The target is a DUF1033 family protein from Streptococcus.

Target sequence: MYQVVELYGAFEPWWFLDDWKDDIIKVQHYDTFDEAMSAFKKQWTHLRVSHPFYKSRASLLAAFWDTKHQTWCDDCEESLQEYHSLALLKNWEELPEDEHQQQFERRNDPVRPLSACQLKKIG

Starting binder, a nanobody numbered sequentially rather than by an antibody scheme: QVQLVESGGGSAQPGGSLRLSCAVSGSLDNIAILGWFRQAPGKQRELVARITVVTGSTNYADSVKGRFTISRDNGWNTVYLQSNSLKPEDSAVYYCNVLKLSSDGAIVTHYWGQGTQVTVSS

The two are predicted to dock like this:
């Protein structure tokens, strides 16, 4: 019923681009929200302490990164930020609002514009 | 520790094909992504293609979509890049890359091969 999903790629998890599952590097399945939430909290903490920057949403979608981990995109003529991301999903979709957890609405990142490549893909 | 050895590089005519191979050895636990990067003289190293272990999903640079195919054997001991319809712009040193997760899953480490030269005549 619930999935705790880790992703690694050039887009944060909240965009849900058509090919977003192509970035999945780990999946764990849970029958209950409480089990999924326990696993999410544990991994969220590991990622938080291992990365200097993060943005986390109450919807339990979070991205963690280090500016030294970027991939050059020749087509975009720019370096794209790599994100190690974490998501708690219900039946492979975003959590309904009544399951959102406000204590996870947190960030330490500077406000920054989307890259040209991100704008093109997000549309 | 992971060791990567590329092979299959060489010269091709425009429109030709090459099949690159990467032998992956050492500790294969927690490998999350395997891929191919390339670097031409005076340019930055760029991603060409990658494949995720968990889903088998593939991603390609726009410049190679429809021409290049990444694949692997069942044990993830070898990853391949079938490079078709080659262009002079594809000339570069091609590197195999493995992204490996720490046991707690929070830290990523990239491992690189030494590279194999691909040259497409102009």
């Amino acid at each position: 019923m619930y999935q705790v999903v880790e992703l690694y790629g050039a887009f944060e998890p909240w965009w849900f681009l058509d090919d977003w599952k192509d970035d999945i590097i780990k999946v764990q399945h849970y029958d209950t929200f409480d089990e999924a939430m326990s696993a999410f909290k544990k991994q969220w903490t590991h990622l938080r302490v291992s990365h200097p920057f993060y943005k986390s949403r109450a919807s339990l979608l979070a991205a963690f990164w280090d500016t030294k981990h970027q991939t050059w995109c020749d087509d975009c003529e720019e370096s794209l930020q790599e994100y190690h991301s974490l998501a708690l999903l219900k039946n492979w979709e975003e959590l309904p609002e009544d399951e959102h957890q406000q204590q996870f609405e947190r960030r330490n990142d500077p406000v920054r514009p989307l890259s040209a490549c991100q704008l093109k893909k997000i549309g | 520790q992971v060791q990567l050895v590329e092979s299959g590089g060489g010269s091709a005519q425009p429109g030709g094909s090459l099949r690159l191979s990467c032998a992956v050895s050492g500790s294969l636990d927690n490998i999350a992504i395997l891929g191919w990067f390339r670097q031409a003289p005076g340019k930055q190293r760029e991603l060409v293609a990658r494949i995720t272990v968990v889903t088998g999903s593939t991603n390609y640079a726009d410049s190679v979509k429809g021409r290049f195919t990444i694949s692997r054997d069942n044990g993830w001991n070898t990853v391949y890049l079938q490079s078709n319809s080659l262009k002079p712009e594809d000339s570069a040193v091609y590197y195999c890359n493995v992204l490996k997760l720490s046991s707690d899953g929070a830290i990523v480490t990239h491992y690189w091969g030494q590279g194999t030269q691909v040259t497409v005549s102009s």

All structures and outcomes here are computed predictions, and none has been checked by experiment.

Is predicted binding to the target worse or better with A106S, in the binder's CDR3?

Result: Neither; it is about the same. Alanine rests against target H46 and L47, both in a helix. Serine keeps those contacts and adds a backbone hydrogen bond with target S50, while the binder's framework picks up contacts with target W72 and D75. These additions bring no clear benefit, so the starting design remains the parent, the best design so far and the one that receives the next swap.

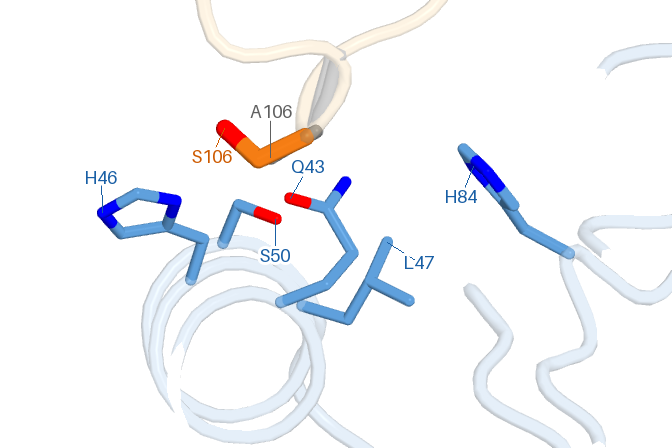
A106S near target H46, L47 and S50, with the old side chain in gray, the new one in orange and target residues in blue. Only one of the repeated predictions is pictured each time, with dashes for its possible hydrogen bonds; some don't hold up in repeat predictions, and the text doesn't count them.

True or false: I33M, in CDR1, weakens predicted binding.

Result: True, it is expected to be weaker. Isoleucine lies against target Y8 and I25. Methionine keeps I25 but trades Y8 for target D23, and binder R50 loses its hydrogen bond to the Y8 backbone. The looser hold on Y8 may outweigh a new hydrogen bond from binder T52 to the target D22 backbone. The swap is dropped.

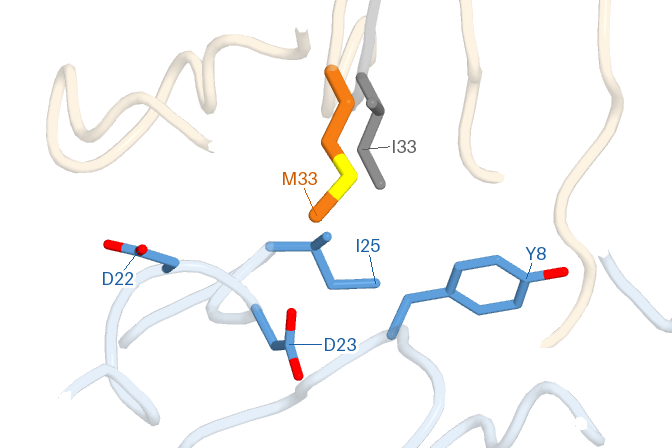
I33M with target Y8, D23 and I25.

How is V108T, in CDR3, expected to bind relative to the parent?

Result: Likely comparably. Valine and threonine both sit against target Y8. They share a branched shape and a similar size, which probably lets a hydroxyl stand in for a methyl without disturbing the fit. The parent keeps its valine.

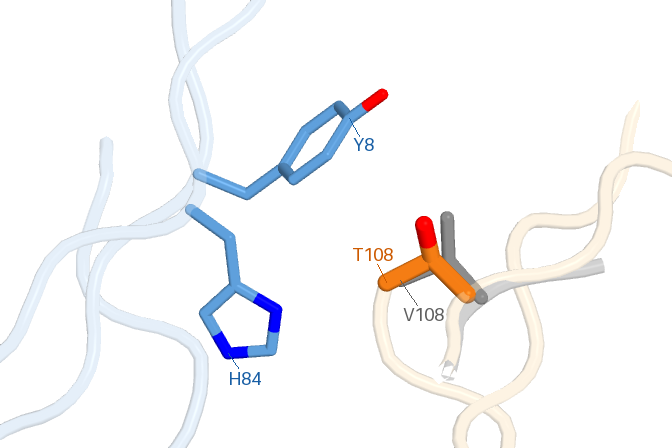
V108T beside target Y8 and H84.

Does T52I, in CDR2, improve modelled binding, or is it a liability?

Result: It is a severe liability in the model. Threonine only grazes target D22 and I24, yet with isoleucine the binder cannot be placed reliably on the target. There are no new contacts to inspect, but losing the hydroxyl may matter at a site suited to a polar group. The variant is discarded.

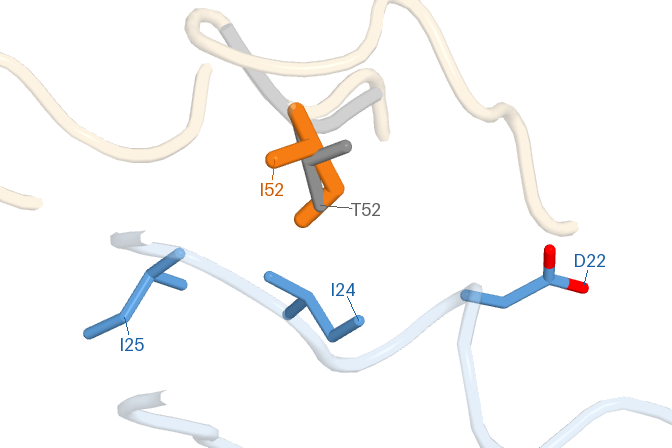
T52I with target D22, I24 and I25.

Is binding predicted to be worse or better with S57I, also in CDR2?

Result: Worse. Both serine and isoleucine touch target D22, and binder R50 and T52 even gain hydrogen bonds to that residue's backbone. The contacts therefore do not explain the decline, although a greasy side chain is plausibly a poor neighbor for a charged aspartate. Serine stays.

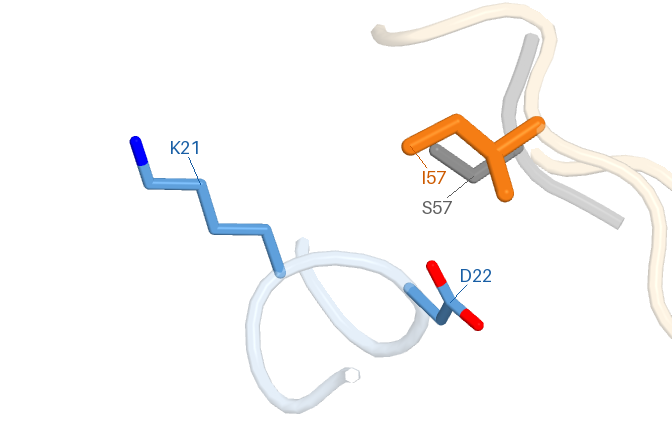
S57I next to target K21 and D22.

True or false: A32N, in CDR1, makes the nanobody a weaker binder in the model.

Result: True, predicted binding weakens. Like alanine, asparagine leans on target I25, and it adds a hydrogen bond to that residue's backbone. Next door, however, binder I33 loses contact with target Y8. The new bond may not repay that loss and the cost of setting a polar amide against a hydrophobic side chain. The parent is unchanged.

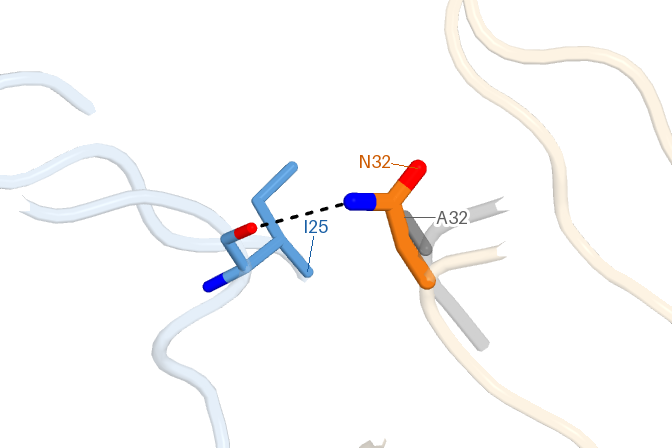
A32N beside target I25.

What is the expected binding outcome of I33R, in CDR1, relative to the parent?

Result: Likely improved. Isoleucine's nonpolar contacts with target Y8 and I25 give way to a hydrogen bond from arginine to the Y8 backbone. Binder R50, which bonded there before, now bonds to the backbone of target D22. In CDR3, L101 gains contact with target K26, and G105 gains a backbone hydrogen bond with target H84.

Unlike methionine, arginine seems able to take over R50's role at Y8, and its positive charge should suit the nearby target acids D22 and D23. This variant becomes the parent.

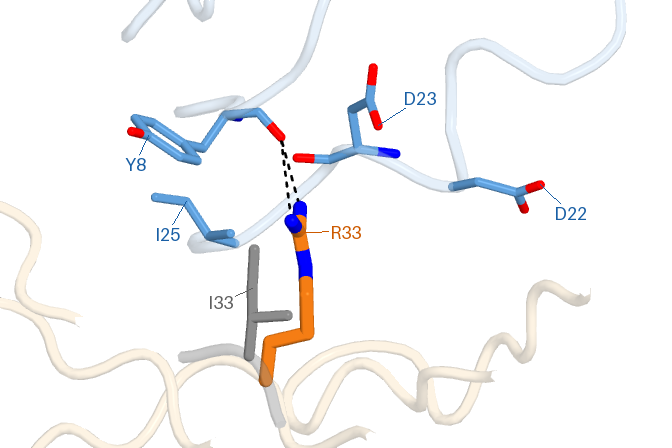
I33R among target Y8, D22, D23 and I25.

Does G105I, in CDR3, help predicted binding or hinder it?

Result: Neither; it is roughly neutral. Glycine makes backbone hydrogen bonds with target Q43 and H84, whereas isoleucine makes one with target S50. Its neighbors change partners too: binder S103 bonds to target K26 and Q43, and binder D104 switches from Q43 to target H46. The loop appears to exchange one set of bonds for another of similar worth. The swap is not kept.

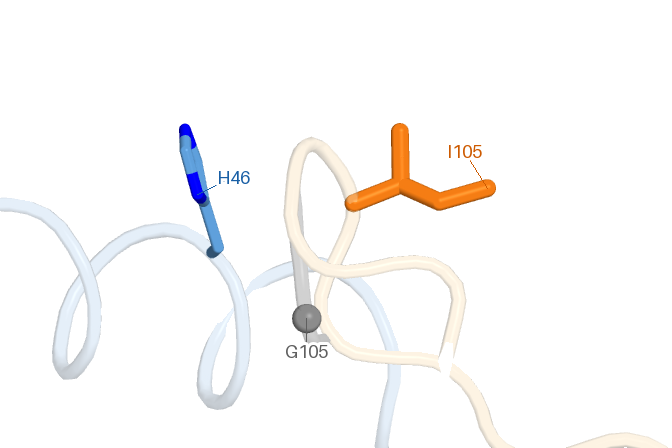
G105I near target H46, with the old binder overlaid on the new pose.

Is modelled binding worse or better with G105Y at the same position?

Result: Neither; it hardly changes. Tyrosine preserves glycine's backbone bonds with target Q43 and H84 and settles against target K26, which binder L101 no longer touches. Binder R33 gains a salt bridge with target D23, while binder K43 loses one with target D74. Gains and losses seem to cancel, and the parent keeps glycine.

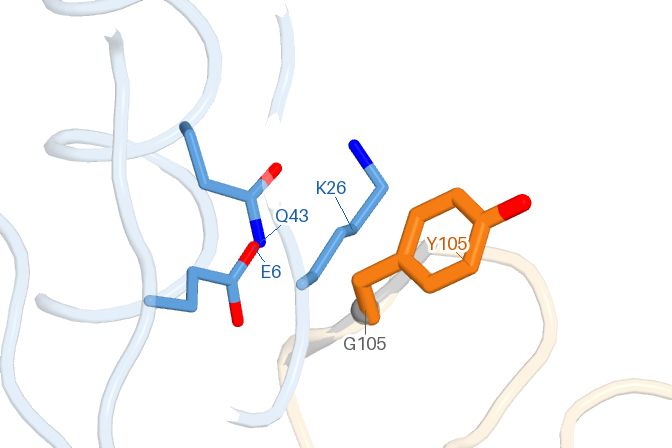
G105Y with target E6, K26 and Q43.

True or false: R33Q, in CDR1, lowers the expected affinity.

Result: True, and the predicted drop is large. Arginine bonds to the backbone of target Y8, but glutamine scarcely reaches that residue. Binder R50 also loses its bond to the target D22 backbone. Polarity alone is apparently not enough here, which points to arginine's length, its charge or both. R33 is retained.

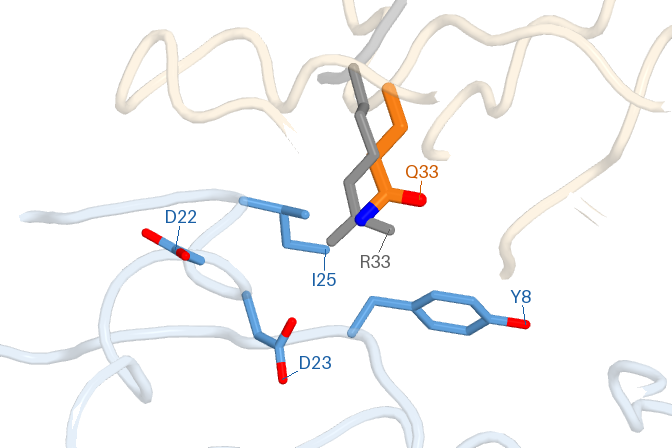
R33Q with target Y8, D22 and D23.

How should L99R, in CDR3, compare with the parent in predicted binding?

Result: Likely much impaired. Leucine lies against target Y8, and the arginine variant yields no trustworthy bound arrangement. One reasonable inference is that this spot needs a nonpolar partner for the aromatic ring and cannot house a long, charged side chain. Leucine stays.

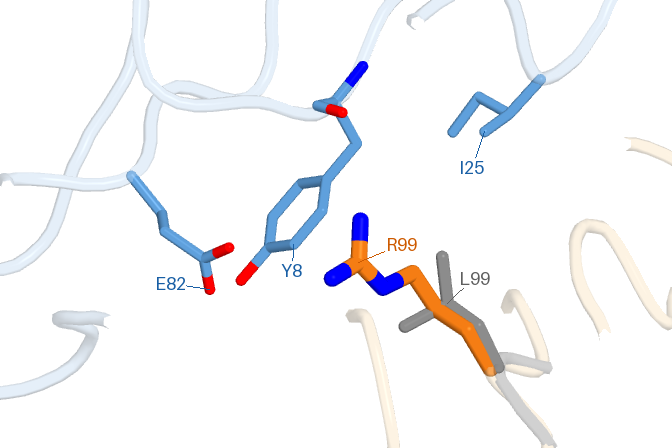
L99R overlaid on the earlier design's pose, with target Y8, I25 and E82.

Is A106Q, in CDR3, an asset or a liability for computed binding?

Result: A liability. Glutamine keeps alanine's contact with target H46 and adds a backbone hydrogen bond with target S50, as serine did. This time, though, backbone bonds are lost between binder D104 and target Q43, and between binder G105 and target H84.

Binder R33 gains a salt bridge with target D23 and binder V108 reaches H84, but these do not rescue the variant. The longer side chain may unsettle the loop, and alanine is kept.

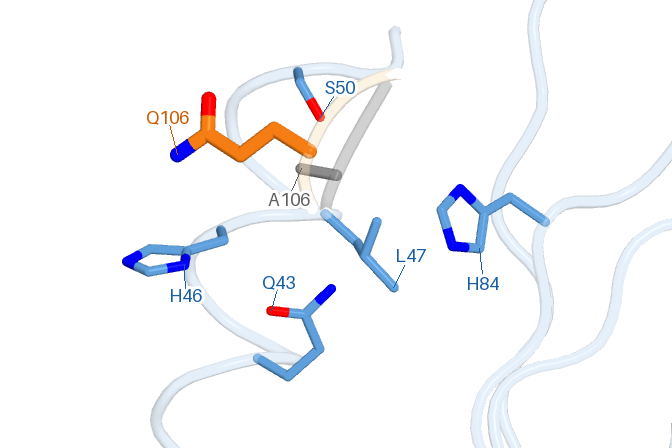
A106Q among target Q43, H46, S50 and H84.

Does predicted binding get worse or better with V108W, in CDR3?

Result: Far worse. Valine fits against target Y8, while tryptophan leaves the model without a dependable complex. Since threonine was tolerated here, bulk is the likely problem: the large indole ring may simply have no room. The parent stands.

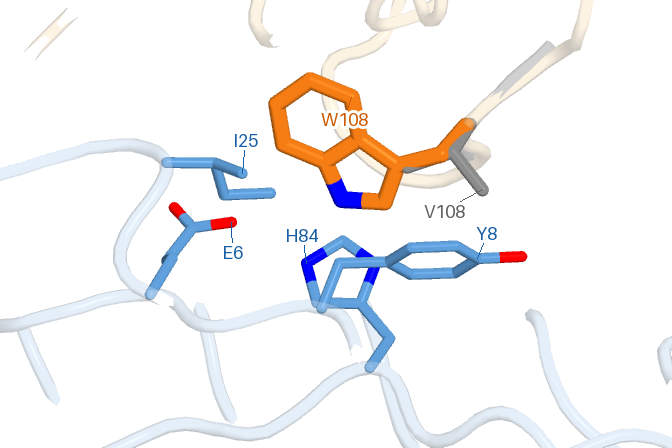
V108W with target E6, Y8, I25 and H84.

True or false: S57D, in CDR2, is predicted to weaken binding.

Result: True, and by a wide margin. In the current parent, serine hydrogen-bonds to target D22. Aspartate instead brings a negative charge close to that acid, so repulsion is a likely cause. Binder K43, D62 and G105 also lose contacts with target D74, D75 and H84, respectively. Serine, which has fared better than both a hydrophobic and an acidic replacement, remains.

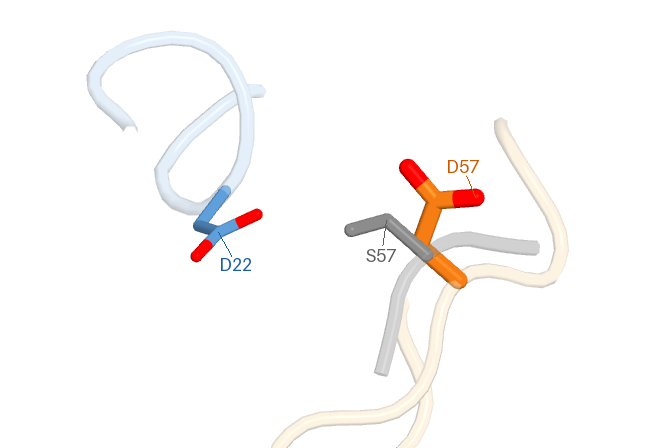
S57D beside target D22.

What binding outcome is expected for R50E, in CDR2, against the parent?

Result: Likely greatly impaired. Arginine forms a salt bridge with target D23 and a hydrogen bond to the target D22 backbone. Glutamate makes no lasting contact, and binder N59 loses its hydrogen bond to D22, although binder V108 gains contact with target H84. Reversing the charge probably turns attraction to this acidic patch into repulsion. The swap is rejected.

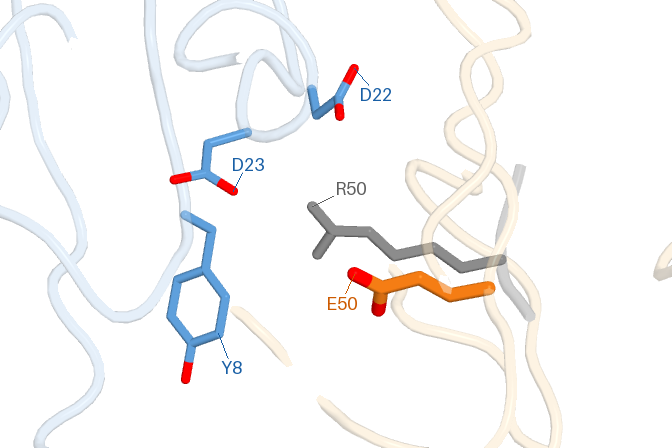
R50E with target Y8, D22 and D23.

Does A32V, in CDR1, improve predicted binding, or is it a liability?

Result: It improves predicted binding. Alanine and valine both touch target I25, but valine offers more nonpolar surface, which may explain why it helps where the polar asparagine hurt. Elsewhere, binder V108 gains contact with target H84, while binder L101 leaves target I25 and K26 and binder D62 no longer rests on target D75. With such mixed changes, the contacts alone do not settle the cause. The new parent carries V32 and R33.

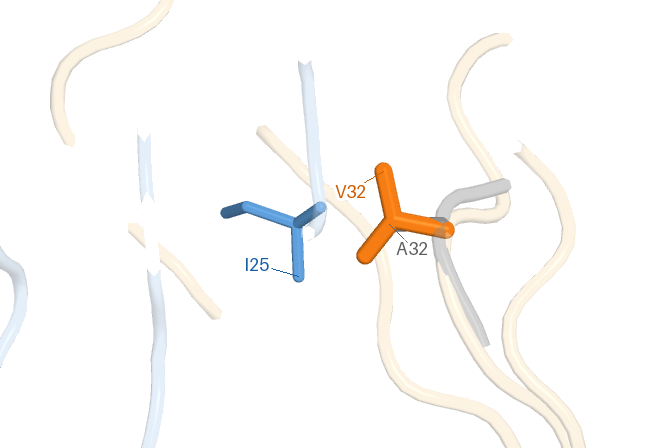
A32V next to target I25.

Is expected binding worse or better with T52N, in CDR2?

Result: Better. In this parent, threonine hydrogen-bonds to the backbone of target D22. Asparagine bonds to the backbones of both D22 and target I24. Binder T55 and N59 gain packing contacts with I24 and D22, respectively, though binder R33 loses a hydrogen bond to the target D23 backbone. The amide plausibly helps by bridging two backbone sites, which isoleucine's side chain could not do. The swap is carried forward.

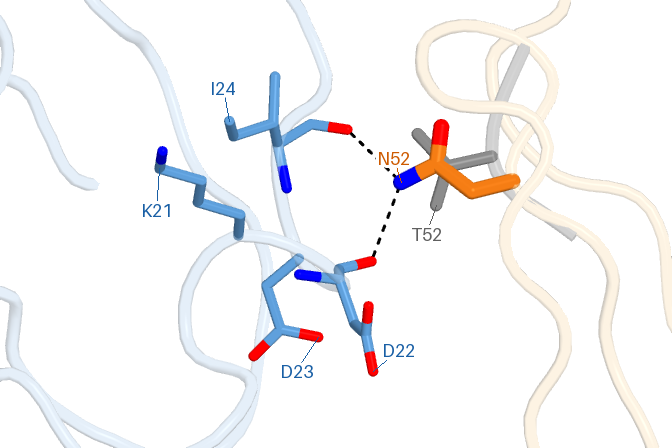
T52N with target D22, D23 and I24.

The best design overall combines A32V, I33R and T52N. It is predicted to bind far better than the starting nanobody, and its interface is modelled with confidence.

Final sequence: QVQLVESGGGSAQPGGSLRLSCAVSGSLDNIVRLGWFRQAPGKQRELVARINVVTGSTNYADSVKGRFTISRDNGWNTVYLQSNSLKPEDSAVYYCNVLKLSSDGAIVTHYWGQGTQVTVSS

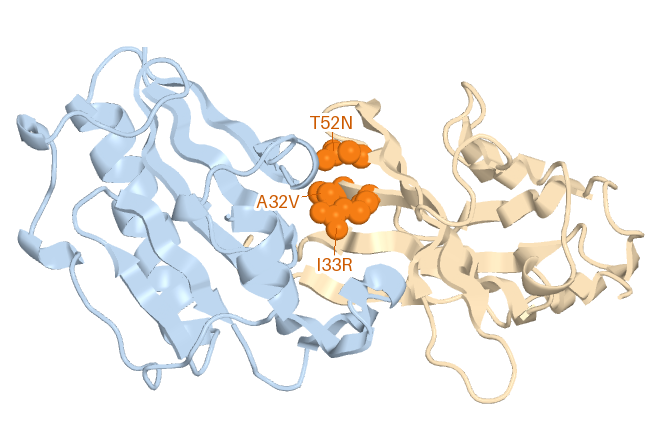
The whole final complex, with the target in pale blue, the binder in pale orange and the side chains that differ from the start as orange spheres.

Against this target, the predictions favor positive charge and hydrogen bonding around its acidic D22 and D23. Binder R33 and R50 both form salt bridges with D23, while bonding to the backbones of target Y8 and D22, respectively. Compact, neutral polar residues complete the network: binder N52 engages the target backbone, and binder S57 and N59 bond to D22.

Around target Y8 and I25, the predictions favor nonpolar side chains of modest size. Binder V32 and V54 meet I25, and binder L99 and V108 meet Y8, with threonine tolerated at 108. Binder position 106 does best with a small residue, alanine or serine, against target H46, whereas position 105 accepts larger ones without benefit.

The binder changes that the predictions disfavor are acids at 50 or 57, isoleucine at 52 or 57, asparagine at 32, methionine or glutamine at 33, arginine at 99, and extra bulk at 106 or 108. A new hydrogen bond is no guarantee of a predicted gain, so weigh it against what the neighboring residues give up.